# Nanobody variants against the methyltransferase GK2543

The target is the uncharacterized methyltransferase GK2543 from Geobacillus kaustophilus.

Target sequence: MGREFLDLFEQWAESYDRSVEGYDEQYRDVFAGYDRILSTVADKAGQVVLEFGVGTGNLTKKLLERGKQVYGIEPSAPMRKKAAEKLSGRAVILDGDFLQFPTPPEPIDTIASTYAFHHLTDAEKDEALAKYSQLLHPGGKIVFADTAFRDKEAFRQAIEEARARGFHDLADDLEREYYTTLDVLASLFSKHGFSASFAQQNAFVWVMEAVKQTT

Starting nanobody, numbered sequentially along the chain: EVQLVESGGGLVQPGGSLRLSCAASGFTISEYHTSWVRQAPGKGLEWIGRISRRGSTVYNPSLKSLVTISRDNSKNTLYLQMNSLRAEDTATYYCARDLGRGSGPGFDGLAYWGQGTTVTVSS

Predicted complex (target, then binder):
């Protein structure tokens, strides 16, 4: 790993810490334990990872620190260009999204994403998991971290609590985006041949590990 | 096609003011959270602030006294007003569309970025 690669990660980490944890009270509980959550996802991932929603590369950094090969999918052309200019040899950043992405040039053993899967509707989540099932071999896995809710009542209550606290942007985000429940996610994973487990990380975020089963 | 195009950069004297614009196309700017981010030469990305769908703003505290983010929905345009500029404010300035919640802290939720506009603060 080259010197410019290490410098890139140091710059991202430093900027990230100052801008996030101190500045937006509404989302503080959503991001509680953020570094540990990323480390958990990175520890559970295998050696060759397809990562969706690279963003600023916080999960990418955790994966590369662990010596893993990363193929990142990032829809933002300026972000892909910036990442390509700073990364050398270990992370390949490609154009695409959860549903439309180039097949990596080697077999992958993990598909990873953090704080992004809720952008898909349940129907789109179903389509994505079908694609991932075809891409992964038995024993391969999906490792996601994202906001999800135990059931519909927990979801409704989270919205009401956000509004009661004056966190109106958070409440609107919860209503607008395609967050779902654990039983829906478990059903979708099972439908596509995965055995899934869920571990709650904070009031909002769950780590999801879905292992592709043998037929 | 979703696009964001920054403009209004240039050379400005220390203590001066500058307003940057970000013209959005392919989406309605008021339906998304949007952010300003900058990168000084040889430095990492620094988040400046965000305006939510509701129009509320959150700023990096180190920059809060120097910047104001606003939005003109009729022009589908985001603005960054900068005052009392210093040499250390020399940077490339980007606007980016994010969702401002559950997508991740800082830059993790930024899905689409502009090409940037360069501001040079020099006497």
């Amino acid at each position: 790993m080259g010197r410019e690669f290490l410098d890139l990660f140091e710059q991202w980490a430093e900027s990230y810490d100052r801008s996030v944890e101190g500045y937006d009270e509404q989302y503080r509980d959503v991001f509680a334990g953020y570094d540990r959550i990323l480390s958990t996802v990175a520890d559970k991932a295998g050696q060759v990872v397809l990562e969706f929603g690279v963003g600023t590369g916080n999960l990418t950094k955790k994966l590369l620190e662990r010596g893993k090969q990363v193929y990142g999918i990032e829809p933002s052309a300026p972000m892909r260009k910036k990442a390509a200019e700073k990364l050398s040899g270990r992370a390949v950043i490609l154009d695409g999204d959860f549903l439309q992405f180039p097949t990596p040039p080697e077999p992958i053993d993990t598909i990873a994403s953090t704080y992004a899967f809720h952008h898909l509707t349940d129907a789109e989540k179903d389509e994505a998991l079908a694609k991932y099932s075809q891409l992964l071999h038995p024993g391969g896995k999906i490792v996601f971290a994202d906001t999800a809710f135990r059931d519909k009542e927990a979801f409704r209550q989270a919205i009401e609590e956000a509004r009661a606290r004056g966190f109106h942007d958070l409440a609107d985000d919860l209503e607008r985006e395609y967050y779902t429940t654990l039983d829906v996610l478990a059903s979708l994973f099972s439908k596509h041949g995965f055995s899934a487990s869920f571990a709650q990380q904070n009031a909002f975020v769950w780590v999801m590990e879905a292992v592709k089963q043998t037929t | 096609e979703v696009q964001l195009v920054e403009s209004g950069g240039g050379l400005v004297q220390p203590g001066g003011s500058l307003r940057l614009s970000c013209a959005a196309s392919g989406f309605t700017i008021s339906e998304y959270h949007t952010s300003w981010v900058r990168q000084a030469p040889g430095k990492g990305l620094e988040w400046i602030g965000r305006i939510s769908r509701r129009g509320s703003t959150v700023y990096n505290p180190s920059l809060k006294s120097l910047v104001t983010i606003s939005r003109d929905n009729s022009k589908n345009t985001l603005y960054l007003q900068m005052n009392s500029l210093r040499a250390e404010d020399t940077a490339t300035y980007y606007c980016a569309r994010d969702l401002g919640r559950g997508s991740g802290p800082g830059f993790d939720g930024l899905a689409y970025w502009g090409q940037g506009t360069t501001v040079t603060v020099s006497s």

Every structure here is predicted, and every verdict on binding is computed from those structures rather than measured.

## 1. S52N + Y112L

Is S52N + Y112L predicted to make a stronger binder than the starting design, or a weaker one?

A weaker one. In CDR2, S52 hydrogen-bonds to target D169, whereas N52 only rests against it, and binder S56 loses its own bond to D169. Binder position 112 has no steady target contact with either side chain. The disturbed bonding around D169 is therefore the likelier cause, though neither mutation is tested alone. The start remains the running best.

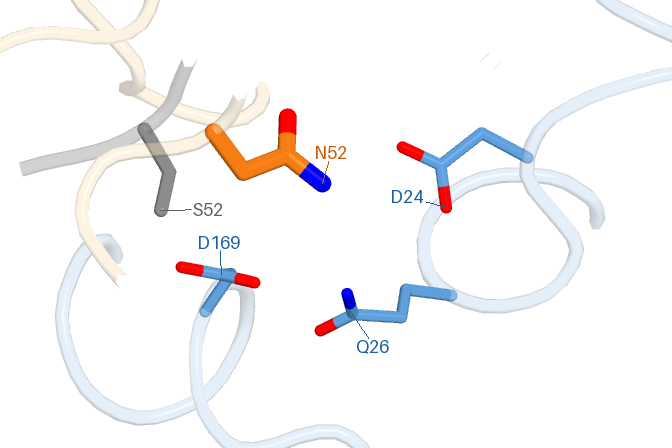
S52N near target D24, Q26 and D169, with the old side chain gray, the new one orange and target residues blue. The close-ups each come from a single predicted structure, whose polar contacts are dashed; some don't hold up in repeat predictions, and the text doesn't count them.

## 2. S52E + S103W

What happens to predicted binding if we go with S52E + S103W?

It gets far weaker, and the pair is dropped. Binder S52 and S103 hydrogen-bond to target D169 and H119, respectively, but the variant cannot be placed reliably on the target. Glutamate may repel D169, or tryptophan may crowd CDR3; the two possibilities cannot be separated.

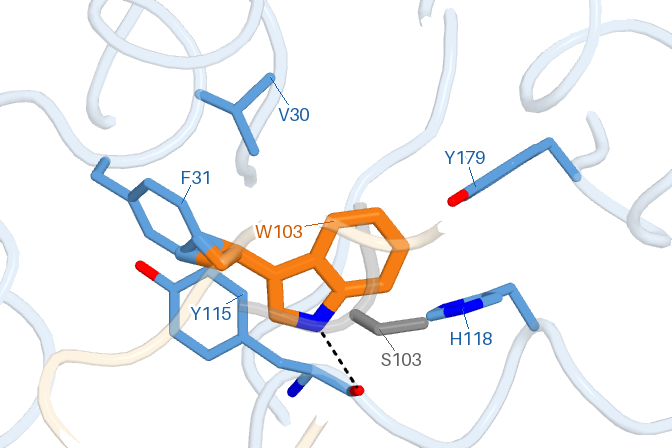
S103W near target F31, Y115 and H118, with the old binder laid onto the new pose.

## 3. R53D + G106L

How is binding expected to change when the nanobody carries R53D + G106L?

It is expected to deteriorate sharply, so neither mutation is kept. Binder R53 forms a salt bridge with target D173, despite lying near the target's positive R176, while binder G106 grazes target Y16 and V20. The variant has no dependable pose. Aspartate plausibly turns attraction to D173 into repulsion, although leucine could also distort CDR3.

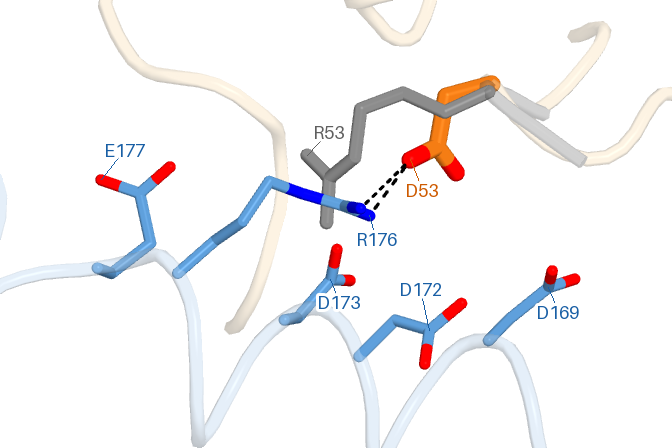
R53D beside target D169, D172, D173 and R176.

## 4. Y59F + P105Y

Is Y59F + P105Y good or bad news for modelled binding?

Neither, and the running best stands. Binder position 59 only brushes target Y23 in both designs. In CDR3, P105 lies against target Y16, F31 and Y34. Y105 keeps F31, reaches target Y27, V30, H118 and L170, and hydrogen-bonds to target Y179. However, the pose shifts, and binder S103 and D108 lose their bonds to target H119 and T56, respectively. Gains and losses may cancel.

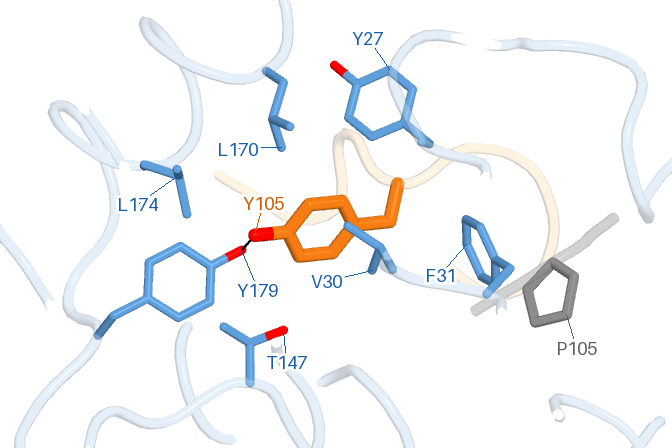
P105Y among target Y27, F31 and Y179, with the old binder laid onto the new pose.

## 5. H33W

Would ordering H33W give a better predicted binder than the running best?

Yes, and H33W is carried forward. In CDR1, H33 hydrogen-bonds to target D173. W33 preserves that bond and adds packing against target Y27 and D169, while the backbone of binder A111 gains a bond to target S76. Tryptophan probably suits this site because it combines a hydrogen-bond donor with a broader ring surface.

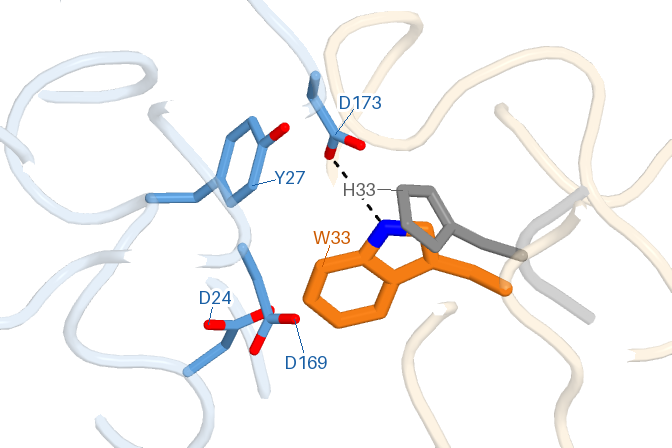
H33W beside target Y27, D169 and D173.

## 6. S56N + F107L

Which better describes the prediction for S56N + F107L: stronger than the running best, or weaker?

Stronger, and both mutations are kept. Binder N56 bonds to target D169 just as serine does. Binder L107 touches target T56 more lightly than F107, and binder W33 loses its packing against target Y27. These contacts do not explain the gain, and neither mutation can take the credit alone.

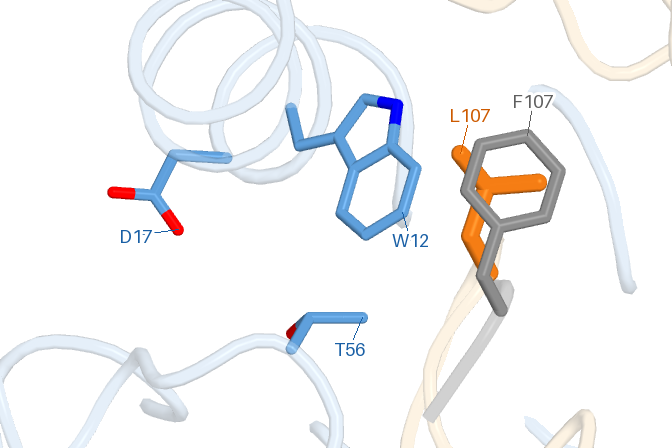
F107L near target W12, D17 and T56.

## 7. G102S + S103P

What happens to computed binding with G102S + S103P?

It gets much weaker, and the pair is discarded. Binder G102 skims a largely aromatic target patch: Y27, F31, Y115, H118 and Y179. S102 presses against F31 and Y115 and bonds through its backbone to H118. P103 trades the serine's bond to target H119 for packing that includes target Y27, V30 and L174. The pose shifts, and binder W33 loses its bond to target D173. Removing glycine while adding proline may restrict the loop too much.

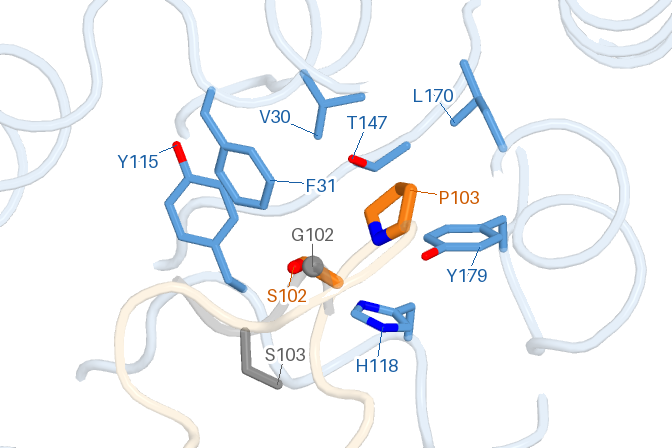
G102S + S103P near target F31, Y115, H118 and Y179, with the old binder laid onto the new pose.

## 8. S103P

What does the prediction say when the binder carries S103P alone?

Binding probably stays level, so the running best is unchanged. Proline gives up the hydrogen bond to target H119 and settles against target Y27, in a shifted pose with gains and losses elsewhere. Since proline alone is tolerated, design 7 implicates G102S, at least in combination with it. Position 102 may need glycine's small size or backbone freedom.

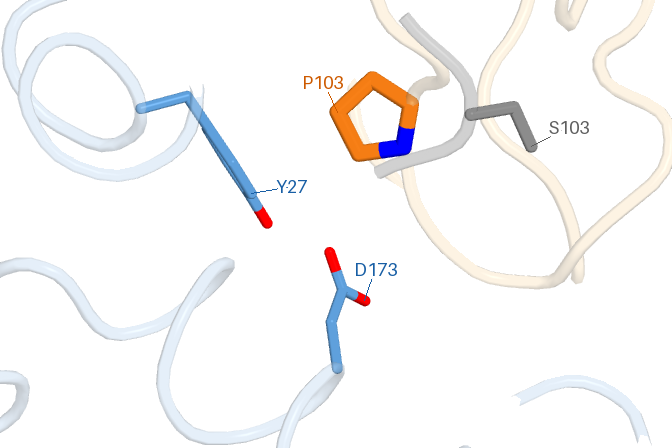
S103P near target Y27 and D173, with the old binder laid onto the new pose.

## 9. V58A

Does V58A bring good or bad news for predicted binding?

Bad news, so valine stays. In CDR2, V58 packs against target Y23 and D24, whereas A58 contacts target G22. The pose moves, separating binder P61 from target Y23 and breaking the bond from binder D108 to target Y34. Valine's branched side chain seems to help seat the nanobody.

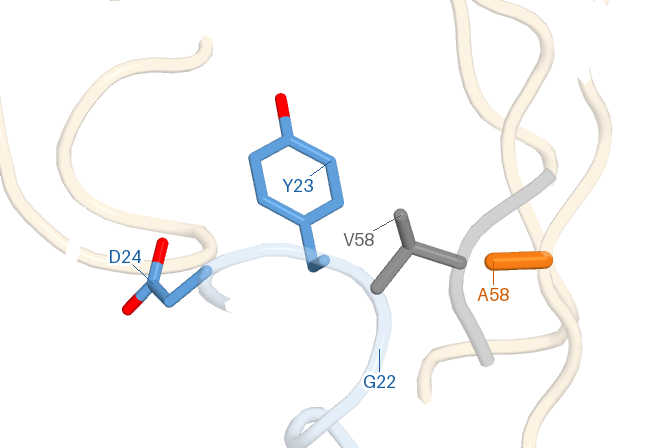
V58A beside target G22, Y23 and D24.

## 10. D98S + S103P

Would ordering D98S + S103P be expected to give a better binder?

Yes, a slightly better one, which becomes the running best. Binder P103 again exchanges the bond to target H119 for packing against target Y27. Binder W33 regains contact with Y27, and binder R50 takes over from R101 in a salt bridge with target D24. Comparison with design 8 points to D98S as the difference, at least alongside proline. Neither D98 nor S98 steadily contacts the target, so the effect is presumably indirect, perhaps through the shape of CDR3.

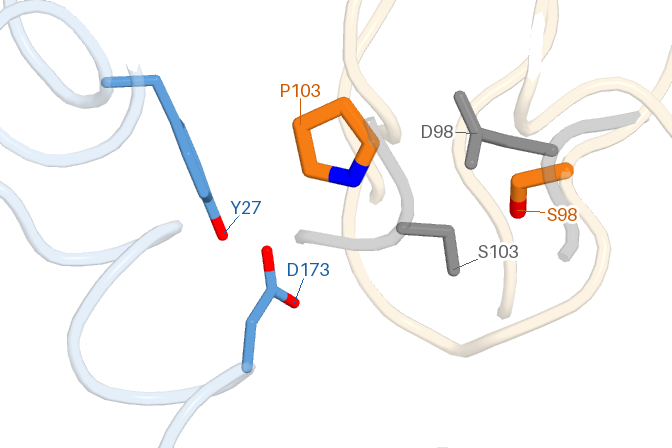
D98S + S103P with target Y27 and D173, and the old binder laid onto the new pose.

## 11. R101G

Is the R101G variant modelled as stronger or weaker than the running best?

Neither; it is predicted to bind equivalently and is not adopted. Binder R101 lies against target R176 and E177 and bonds to E177 through its backbone. Glycine keeps only that bond. The lost packing may be offset by removing a positive charge next to R176.

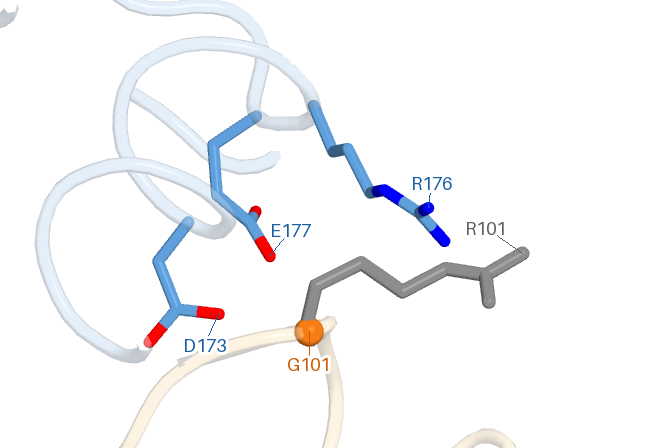
R101G near target D173, R176 and E177.

## 12. S52Y

What happens to predicted binding if we choose S52Y?

It gets weaker, and serine is retained. Binder Y52 hydrogen-bonds to target D24 instead of D169 and packs against target Y27 and D169. Binder W33 loses its packing on those same two residues, along with its bond to target D173. The tyrosine appears to displace a useful neighbor.

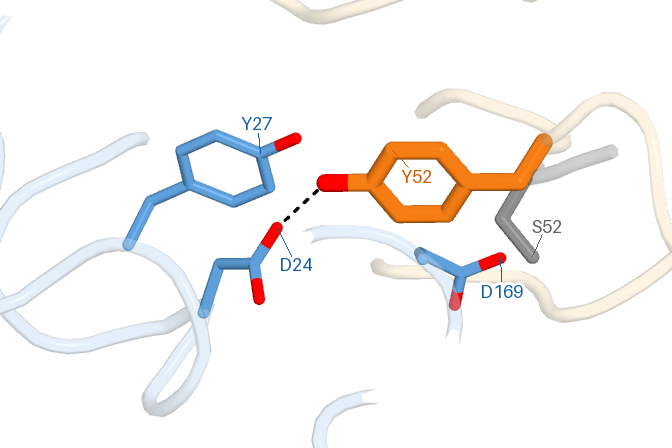
S52Y among target D24, Y27 and D169.

## 13. G106Q

How does modelled binding respond when the nanobody carries G106Q?

It probably stays level, and glycine remains. Binder G106 only grazes target V20. Q106 packs against target Y16, D17 and Y34, hydrogen-bonds to target N58, and makes backbone-mediated bonds with target Y16 and E21. Meanwhile, target D173 loses its hydrogen bond to binder W33 and its salt bridge to binder R53, which may cancel the benefit.

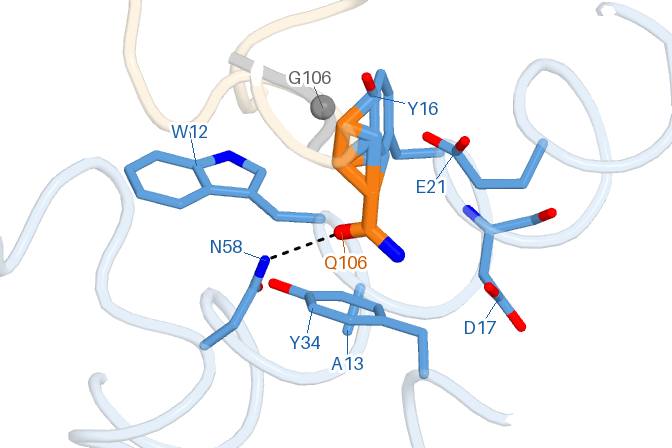
G106Q among target Y16, D17, E21, Y34 and N58.

## 14. N56H

Is N56H good or bad news for computed binding?

Neither, so asparagine stays. Binder H56 preserves the hydrogen bond to target D169, while binder R53 moves its salt bridge from target D173 to D172. Position 56 seems to accept different polar side chains that can bond to D169.

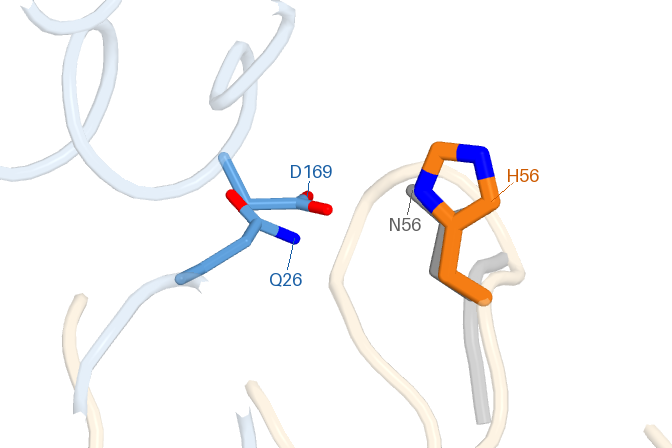
N56H near target Q26 and D169.

## What this target wants from a binder

The overall best is design 10, which carries H33W + S56N + D98S + S103P + F107L. It is predicted to bind far better than the start, with a confidently modelled interface.

Its sequence: EVQLVESGGGLVQPGGSLRLSCAASGFTISEYWTSWVRQAPGKGLEWIGRISRRGNTVYNPSLKSLVTISRDNSKNTLYLQMNSLRAEDTATYYCARSLGRGPGPGLDGLAYWGQGTTVTVSS

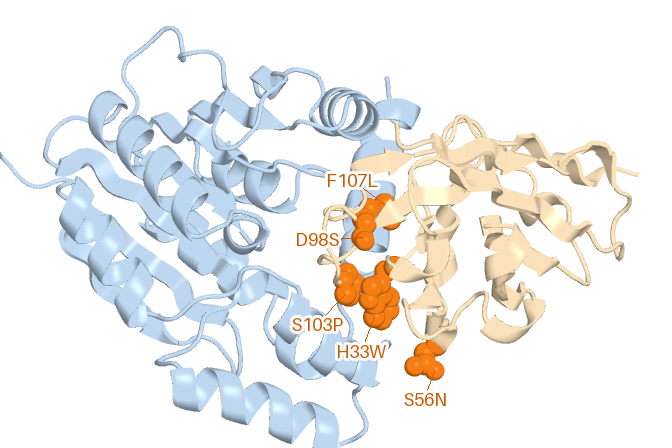
The whole final complex, with the target pale blue, the binder pale orange and side chains that differ from the start as orange spheres.

The predictions favor hydrogen-bond donors and positive charges facing the target's acidic D169, D172 and D173. On the binder, that means tryptophan at 33, a small serine at 52, arginines at 53 and 54, and a polar residue such as asparagine or histidine at 56. H33W is the only improvement obtained from a single mutation. Nearby, binder V58 supplies useful bulk against target Y23 and D24, and binder R50 pairs with D24.

In CDR3, the favored design keeps glycine at 102 and sets P103 and P105 against the target's aromatic Y27, F31, Y34 and Y115. Binder L107 rests on target T56, and binder D108 bonds to target Y34 and T56. The roles of binder R50, R54 and D108 are inferred from contacts alone.

The predictions argue against enlarging binder position 52 or trimming 58 to alanine. On the evidence of paired mutations, they also disfavor acidic residues at 52 or 53, and serine at 102 beside proline. Extra contacts at 105 or 106 bring no predicted gain in these designs, where established bonds are lost in exchange.